A binder for this site on a bacterial nucleotidyltransferase faces a chemical problem: the target's helices present greasy side chains right beside charged ones. The binder must cover the hydrocarbon, which gains from leaving water, without stranding the charges, which need water or a partner. Nothing here is measured at the bench; the structures and outcomes alike are computed predictions.

Target sequence: MNDKLANLLPEFKRASLRFKEVMEKEPDEFIRDSAIQRFEFTFELGWKAMKACLEEKGLKVYSPKEAIRSAFQEKIISREQGEVWLKMLETGNKTTHMYNEAMVKEIYNQLAAYVETAGQLVGELS

Starting minibinder: PTLEELIARVKELREQIKVAGEIEAMKLALRQAEVREQAKEAGASEETMEELQRIAEEVDVIVA

Modelled complex:
């Protein structure tokens, strides 16, 4: 494990656990906002963990899209994991366009499916 | 699935990738790579694998 991954992994694990925790709570206006923020942190740390793994293999990536695709190509993640991470990217892109509570609820409703996949990557890298 | 079916699937996915939005094209490219590996495991000749690799390179340009 290179130094960059070793430094990221505790933060990624913490973010993943905090994301799981908030998703176990009964949703309200505040819980949904927190869940989206924790999802965003978890996603950012996840793709950067993939980036750190790729750098260990001599590959450089500079975007979440590149990180996910290359992580699949280098067998760091499976095809099924890659599809979920790409869906997480799509969901994350929507958070920049949240104009009202209906849009917040729509995004929130997608998040439960991501908790297991984020935790899976934390476990595989640990 | 037969080798012939796997090869056809790779070509079908290429055509779907050409018309898909960015994220869907990326997902389809992951599926295509998996099907290409299945073709290798099914005994595809070196010639066949070179053809499938050329398709993969075409897809790489599309999804870059």
């Amino acid at each position: 494990m290179n130094d960059k991954l070793a430094n990221l992994l505790p933060e990624f694990k913490r973010a993943s656990l905090r994301f799981k925790e908030v998703m176990e709570k009964e949703p309200d206006e505040f819980i949904r906002d927190s869940a989206i923020q924790r999802f965003e942190f978890t996603f950012e740390l996840g793709w950067k963990a993939m980036k750190a793994c790729l750098e260990e293999k001599g590959l450089k990536v500079y975007s979440p899209k590149e990180a996910i695709r290359s992580a699949f190509q280098e067998k760091i993640i499976s095809r099924e994991q890659g599809e979920v991470w790409l869906k997480m990217l799509e969901t994350g892109n929507k958070t920049t366009h949240m104009y009202n509570e209906a849009m917040v609820k729509e995004i929130y409703n997608q998040l439960a499916a991501y908790v297991e996949t984020a935790g899976q990557l934390v476990g595989e890298l640990s | 699935p037969t080798l012939e079916e796997l090869i056809a699937r790779v070509k079908e996915l290429r055509e779907q990738i050409k018309v898909a939005g960015e994220i869907e094209a990326m997902k389809l490219a992951l599926r295509q790579a998996e099907v290409r590996e299945q073709a290798k495991e099914a005994g595809a000749s070196e010639e066949t694998m070179e053809e499938l690799q050329r398709i993969a390179e075409e897809v790489d340009v599309i999804v870059a």

The binder's second helix makes most of the starting contacts. Its I23, M26, K27, L30 and A33 lie along a target surface that includes F72, G82, L86 and L89. Binder residues E22, R31, E34 and D60 form salt bridges with target residues K65, E83, R79 and R69, respectively.

Every substitution is in the binder. Each variant is built on, and compared with, the best design so far, called the incumbent.

Q: How do I23F, L30E and E34Q together change predicted binding?

A: They erode it, and the starting design remains the incumbent. I23 rests on the target's L86, L89 and E90, L30 on F72, G82 and L86, and E34 pairs with R79. The variant cannot be placed reliably, so its contacts are unknown. Putting a carboxylate on a greasy patch and removing a salt bridge are both plausible costs.

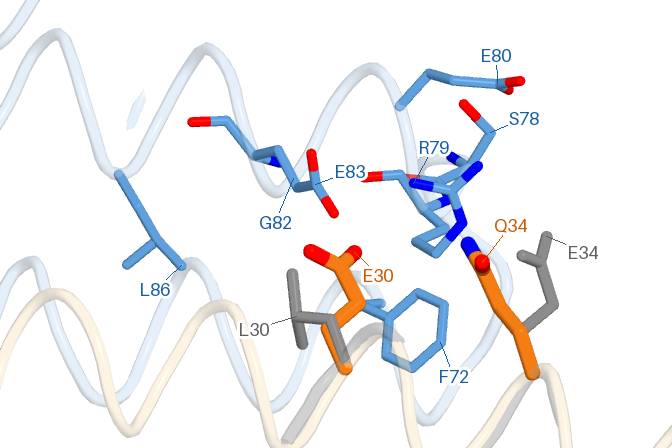
L30E and E34Q overlaid on the earlier pose near target F72, R79 and L86, with old side chains gray, new ones orange and target residues blue. Here and below, any dashes link polar atoms that lie close in one sampled model; the discussion ignores those that don't recur across predictions.

Q: If A33M and D60A were made, would predicted binding suffer?

A: Yes, it would, and no dependable pose emerges. Methionine may crowd the target's F72, where A33 fits, while alanine at 60 cannot keep the salt bridge to R69. Either could be responsible.

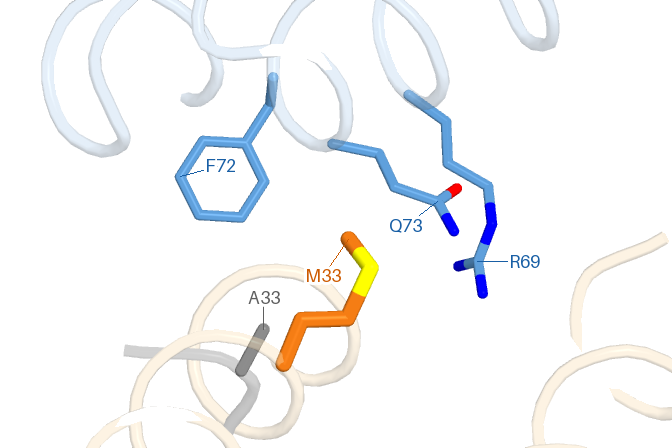
A33M beside target R69, F72 and Q73.

Q: Suppose I23M, R31H and E34Q are introduced. What happens?

A: Binding is predicted to weaken, with the binder's position uncertain. Besides altering the contact with the target's L86, these substitutions remove the charges that pair with E83 and R79. Glutamine and mostly neutral histidine can form hydrogen bonds, but are probably poor replacements for ion pairs.

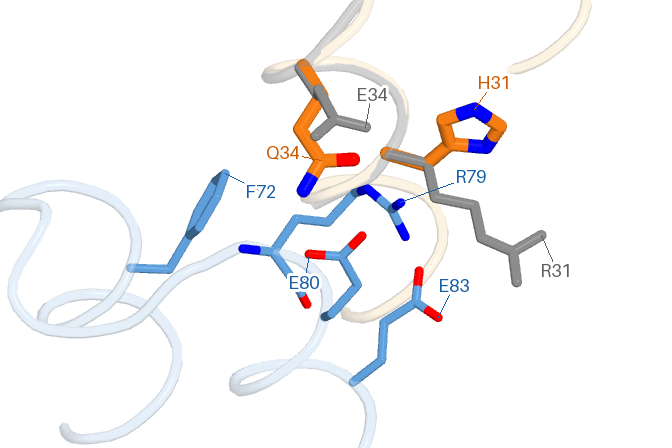
R31H and E34Q overlaid on the earlier pose near target R79 and E83.

Q: My colleague expects the L30F, A44V variant to bind more poorly than the incumbent. Is that so?

A: No, it is predicted to bind more strongly and becomes the incumbent. F30 keeps leucine's contacts with the target's F72, G82 and L86 and extends to I68 and R69. Binder E22 now also leans on K65, while I23 leaves E90. The ring's wider coverage may help, but V44, in a loop with no lasting target contact, arrives with it, so the credit cannot be assigned.

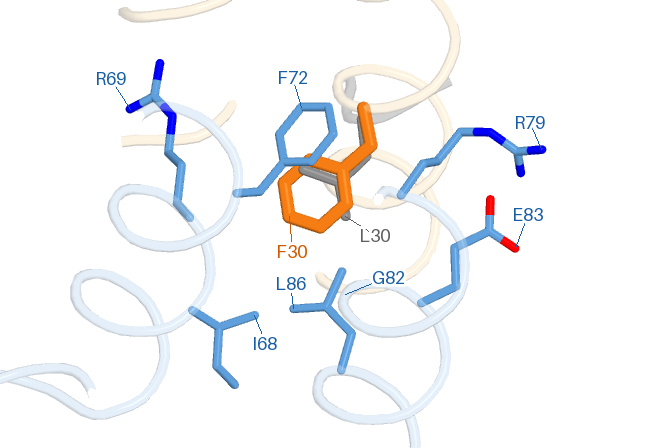
L30F among target I68, R69, F72, G82 and L86.

Q: Does the Q32M, V63L variant represent an improvement?

A: No, the prediction is a regression. Position 32 stays clear of the target. L63 keeps the backbone hydrogen bond to the target's K65 and adds contact with R69, but binder F30 trades I68 for R79, and R31 stops resting on R79. A new contact in one place can come with losses in another.

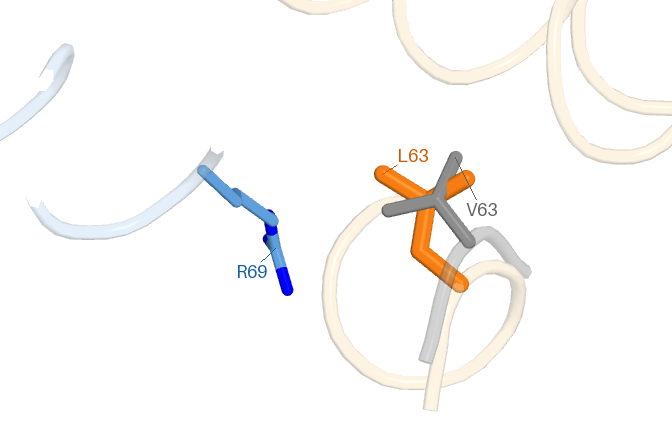
V63L beside target R69.

Q: Do F30A and R31S strengthen binding?

A: No, predicted binding gets much weaker, and no trustworthy pose remains. Alanine cannot span the surface that F30 covers, and serine is short and uncharged where R31 pairs with the target's E83. Both packing and charge pairing probably suffer.

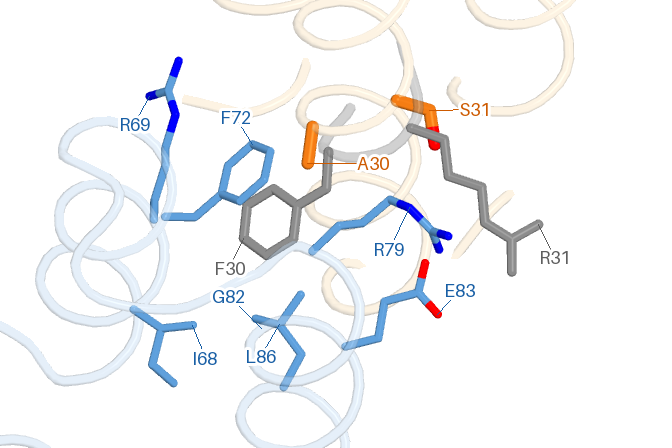
F30A and R31S overlaid on the earlier pose near target F72, E83 and L86.

Q: What, in brief, do F30L and R31H do to binding?

A: They erode it sharply in the prediction, leaving the pose unresolved. Leucine at 30 supports an interface in the starting design, so suspicion falls more on histidine, which lacks arginine's reach and dependable charge for the target's E83.

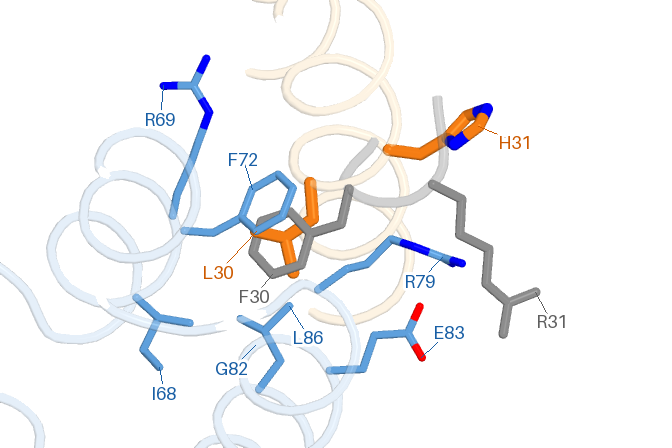
F30L and R31H near target F72, R79, E83 and L86.

Q: If K27G and F30E were made, would binding suffer?

A: Yes, severely according to the model, which finds no convincing placement. Glycine removes the side chain lying across the target's E83 and L86 and tends to loosen a helix. Glutamate puts a charge where the ring meets F72 and L86, and stripping water from that charge is likely costly.

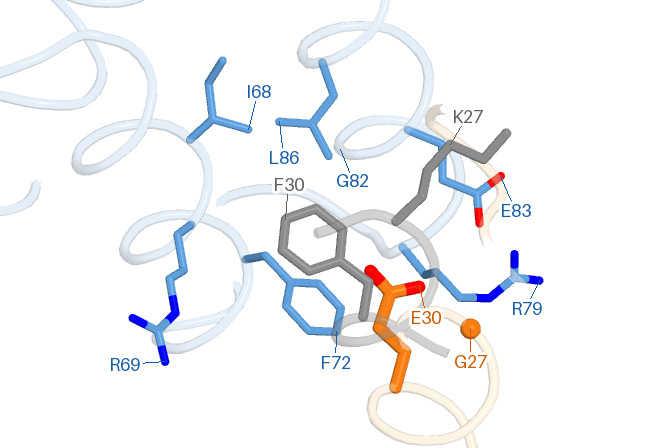
K27G and F30E overlaid on the earlier pose near target F72, E83 and L86.

Q: Suppose Q16E and K27I are introduced. How does binding respond?

A: It is predicted to improve, and both substitutions join the incumbent. I27 keeps lysine's contacts with the target's E83 and L86 and adds K87. Binder I23 regains E90, R31 shifts its packing from R79 to E83, and A64 gains a backbone hydrogen bond to K65, though E22 no longer leans on K65. Isoleucine plausibly suits L86 and the hydrocarbon stems of the charged neighbours. E16, on the first helix, makes no steady contact but could contribute indirectly.

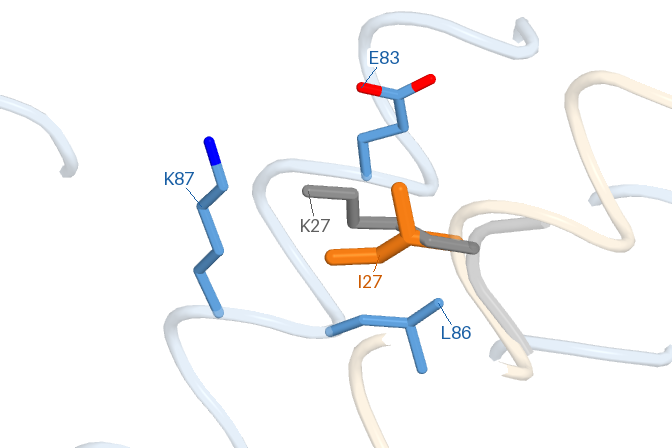
K27I against target E83, L86 and K87.

Q: A colleague thinks R31Y with V63A binds more poorly than the incumbent. Do you agree?

A: Yes, predicted binding is far poorer and the pose is uncertain. Tyrosine cannot replace R31's salt bridge to the target's E83. V63 bonds to K65 through its backbone, which alanine shares, making position 31 the likelier cause.

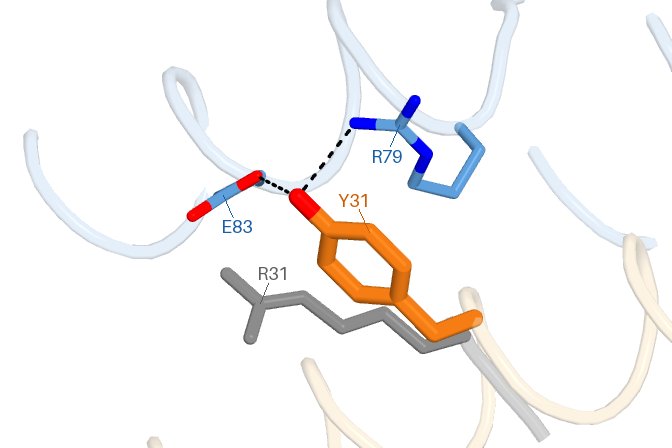
R31Y near target R79 and E83.

Q: Is the I27V, R31K, A33E variant an improvement?

A: No, it is a large predicted regression. The shorter V27 touches the target's E83 and L86 but loses K87. K31 rests on R79 with no salt bridge to E83, so positive charge alone does not preserve that pairing here. E33 still meets F72, though a carboxylate probably suits the ring poorly, and binder A64 loses its hydrogen bond.

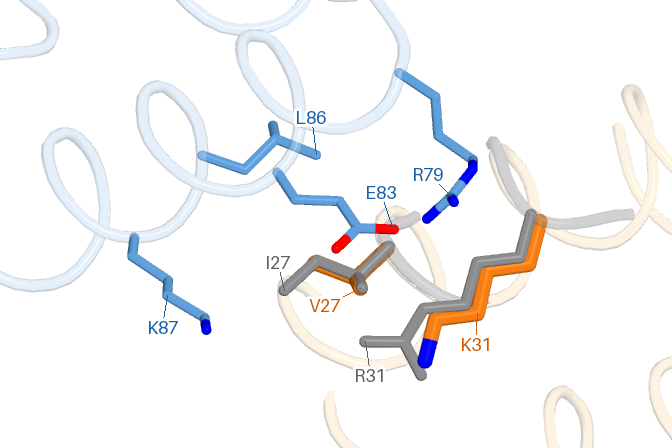
I27V and R31K near target R79, E83, L86 and K87.

Q: Do R31M and E34M strengthen binding?

A: No, modelled binding becomes far weaker, without a reliable pose. Methionine offers a long chain for packing but no charge to pair with the target's E83 or R79. This edge of the site appears to need more than hydrocarbon.

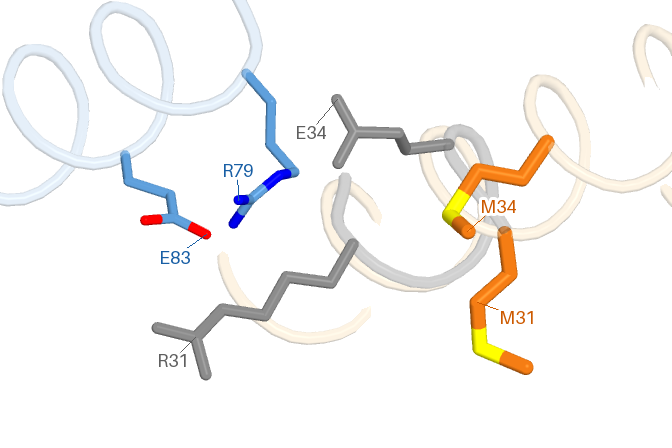
R31M and E34M near target R79 and E83.

Q: How do I27S, R31E and A64E affect binding?

A: They are predicted to erode it. S27 only grazes the target's E83 and L86. E31 avoids arginine's like-charge encounter with R79 and rests against it, but gives up the E83 bridge. E64 keeps the backbone bond to K65, while binder V63 loses its own and E34 comes near the similarly charged target E80. The losses apparently outweigh any relief at R79.

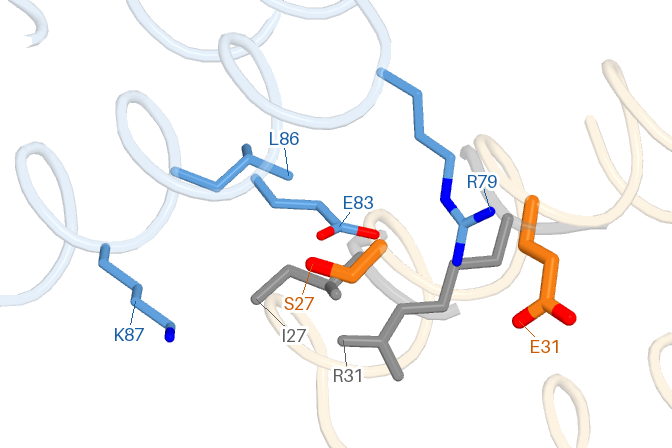
I27S and R31E near target R79, E83, L86 and K87.

Q: If F30K and A64V were made, would binding suffer?

A: Yes, a steep decline is predicted, and the placement is unreliable. Lysine brings a positive charge to the greasy patch, near the target's R69. Since A64 bonds to K65 through its backbone, the substitution at 30 seems the likelier problem.

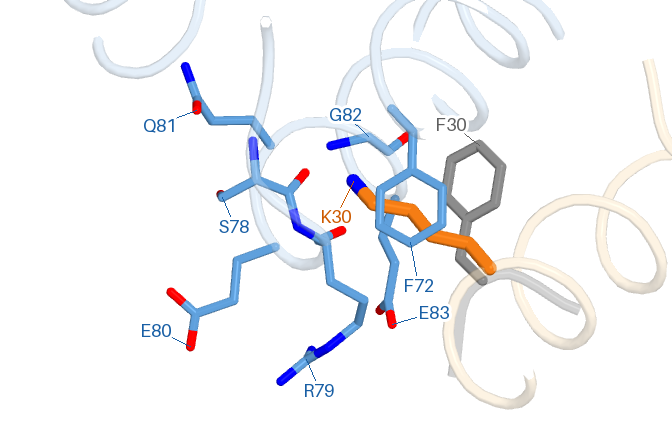
F30K overlaid on the earlier pose near target F72, R79, G82 and E83.

Q: Suppose E34D, A42K and V63L are introduced. What follows?

A: Little change in predicted binding, so the incumbent stays. D34 keeps both packing and a salt bridge with the target's R79, suggesting that a shorter acid can serve. K42 has no steady target contact. L63 touches R69, while binder positions 63 and 64 lose their backbone bonds to K65.

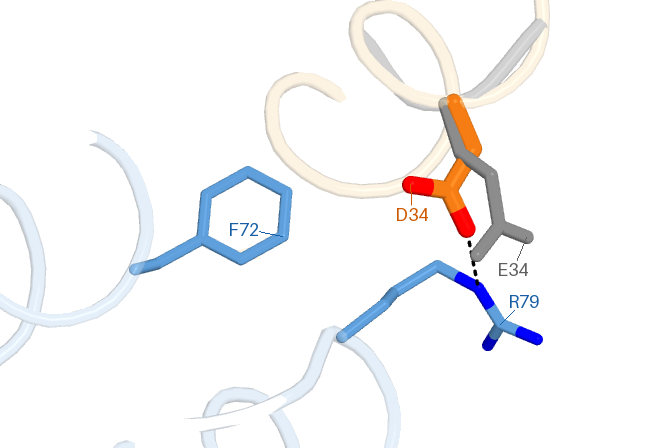
E34D near target F72 and R79.

Q: Is my colleague justified in expecting F30L, V44A and Q53R to bind more poorly than the incumbent?

A: No, stronger binding is predicted, and this variant becomes the incumbent. L30 gives up the target's I68 and R69, keeps F72, G82 and L86, and adds E83. Neither position 44 nor 53, on the third helix, contacts the target steadily, so the contacts do not explain the gain. Undoing L30F and A44V shows that the ring is dispensable, at least alongside E16, I27 and R53.

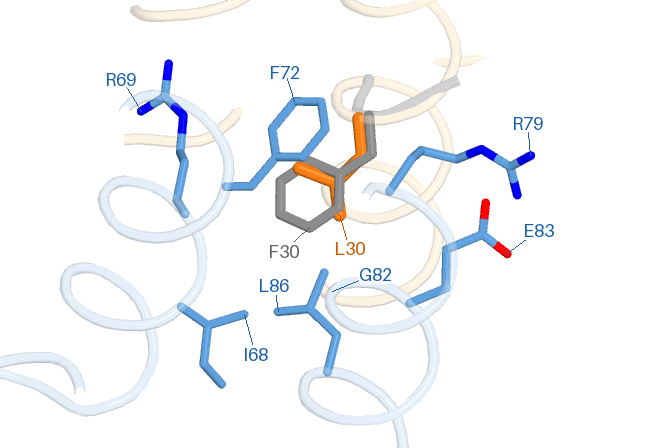
F30L among target I68, R69, F72, G82, E83 and L86.

Q: Does the A33G, V61E variant represent an improvement?

A: No, the model gives a regression, and the incumbent stands. Without alanine's methyl group, G33 scarcely reaches the target's F72, and binder I23 loses L86. E61 has no steady target contact. Lost packing or a more flexible helix could explain the decline.

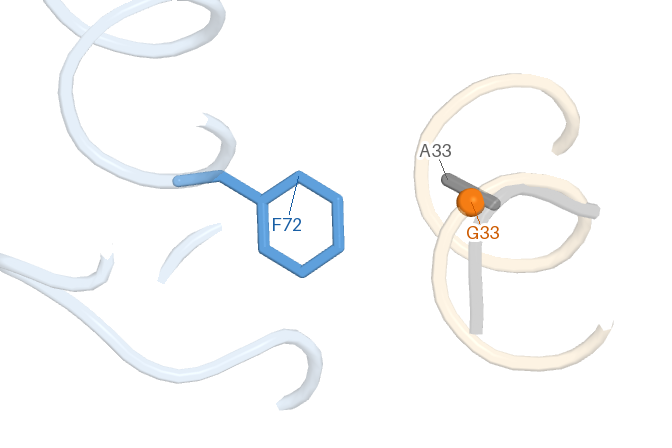
A33G beside target F72.

The best design overall is the F30L, V44A, Q53R variant. Its net changes from the start are Q16E, K27I and Q53R, and it is predicted to bind far better, with a confidently modelled interface.

Final sequence: PTLEELIARVKELREEIKVAGEIEAMILALRQAEVREQAKEAGASEETMEELRRIAEEVDVIVA

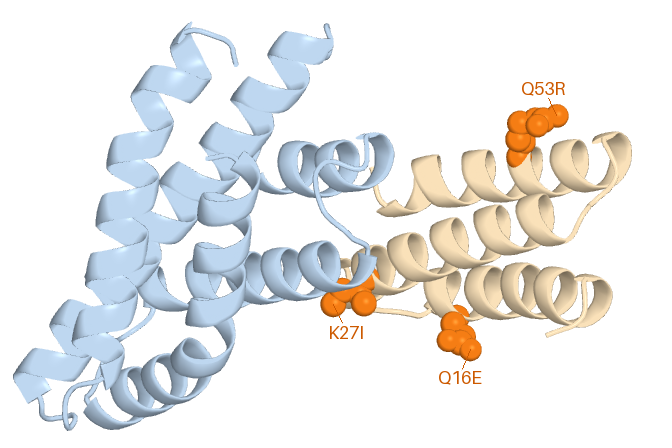
The final complex, with the target pale blue, the binder pale orange and side chains that differ from the start as orange spheres.

For this target, the predictions favor a nonpolar stripe along the binder's second helix. I23, M26 and I27 gather around target L86, leucine or phenylalanine at 30 covers F72, G82 and L86, and a small alanine at 33 meets F72.

Around that stripe they favor matched charges: arginine at 31 for target E83, glutamate or aspartate at 34 for R79, and the acids E22 and D60 for K65 and R69. The binder's tail adds a backbone hydrogen bond to K65.

The predictions argue against charged or tiny side chains at 30, small ones at 27, a neutral one at 34, and replacing R31 or A33. Every variant arrives with several substitutions, so these preferences are inferred from recurring patterns, and whether any of the designs really binds is unknown.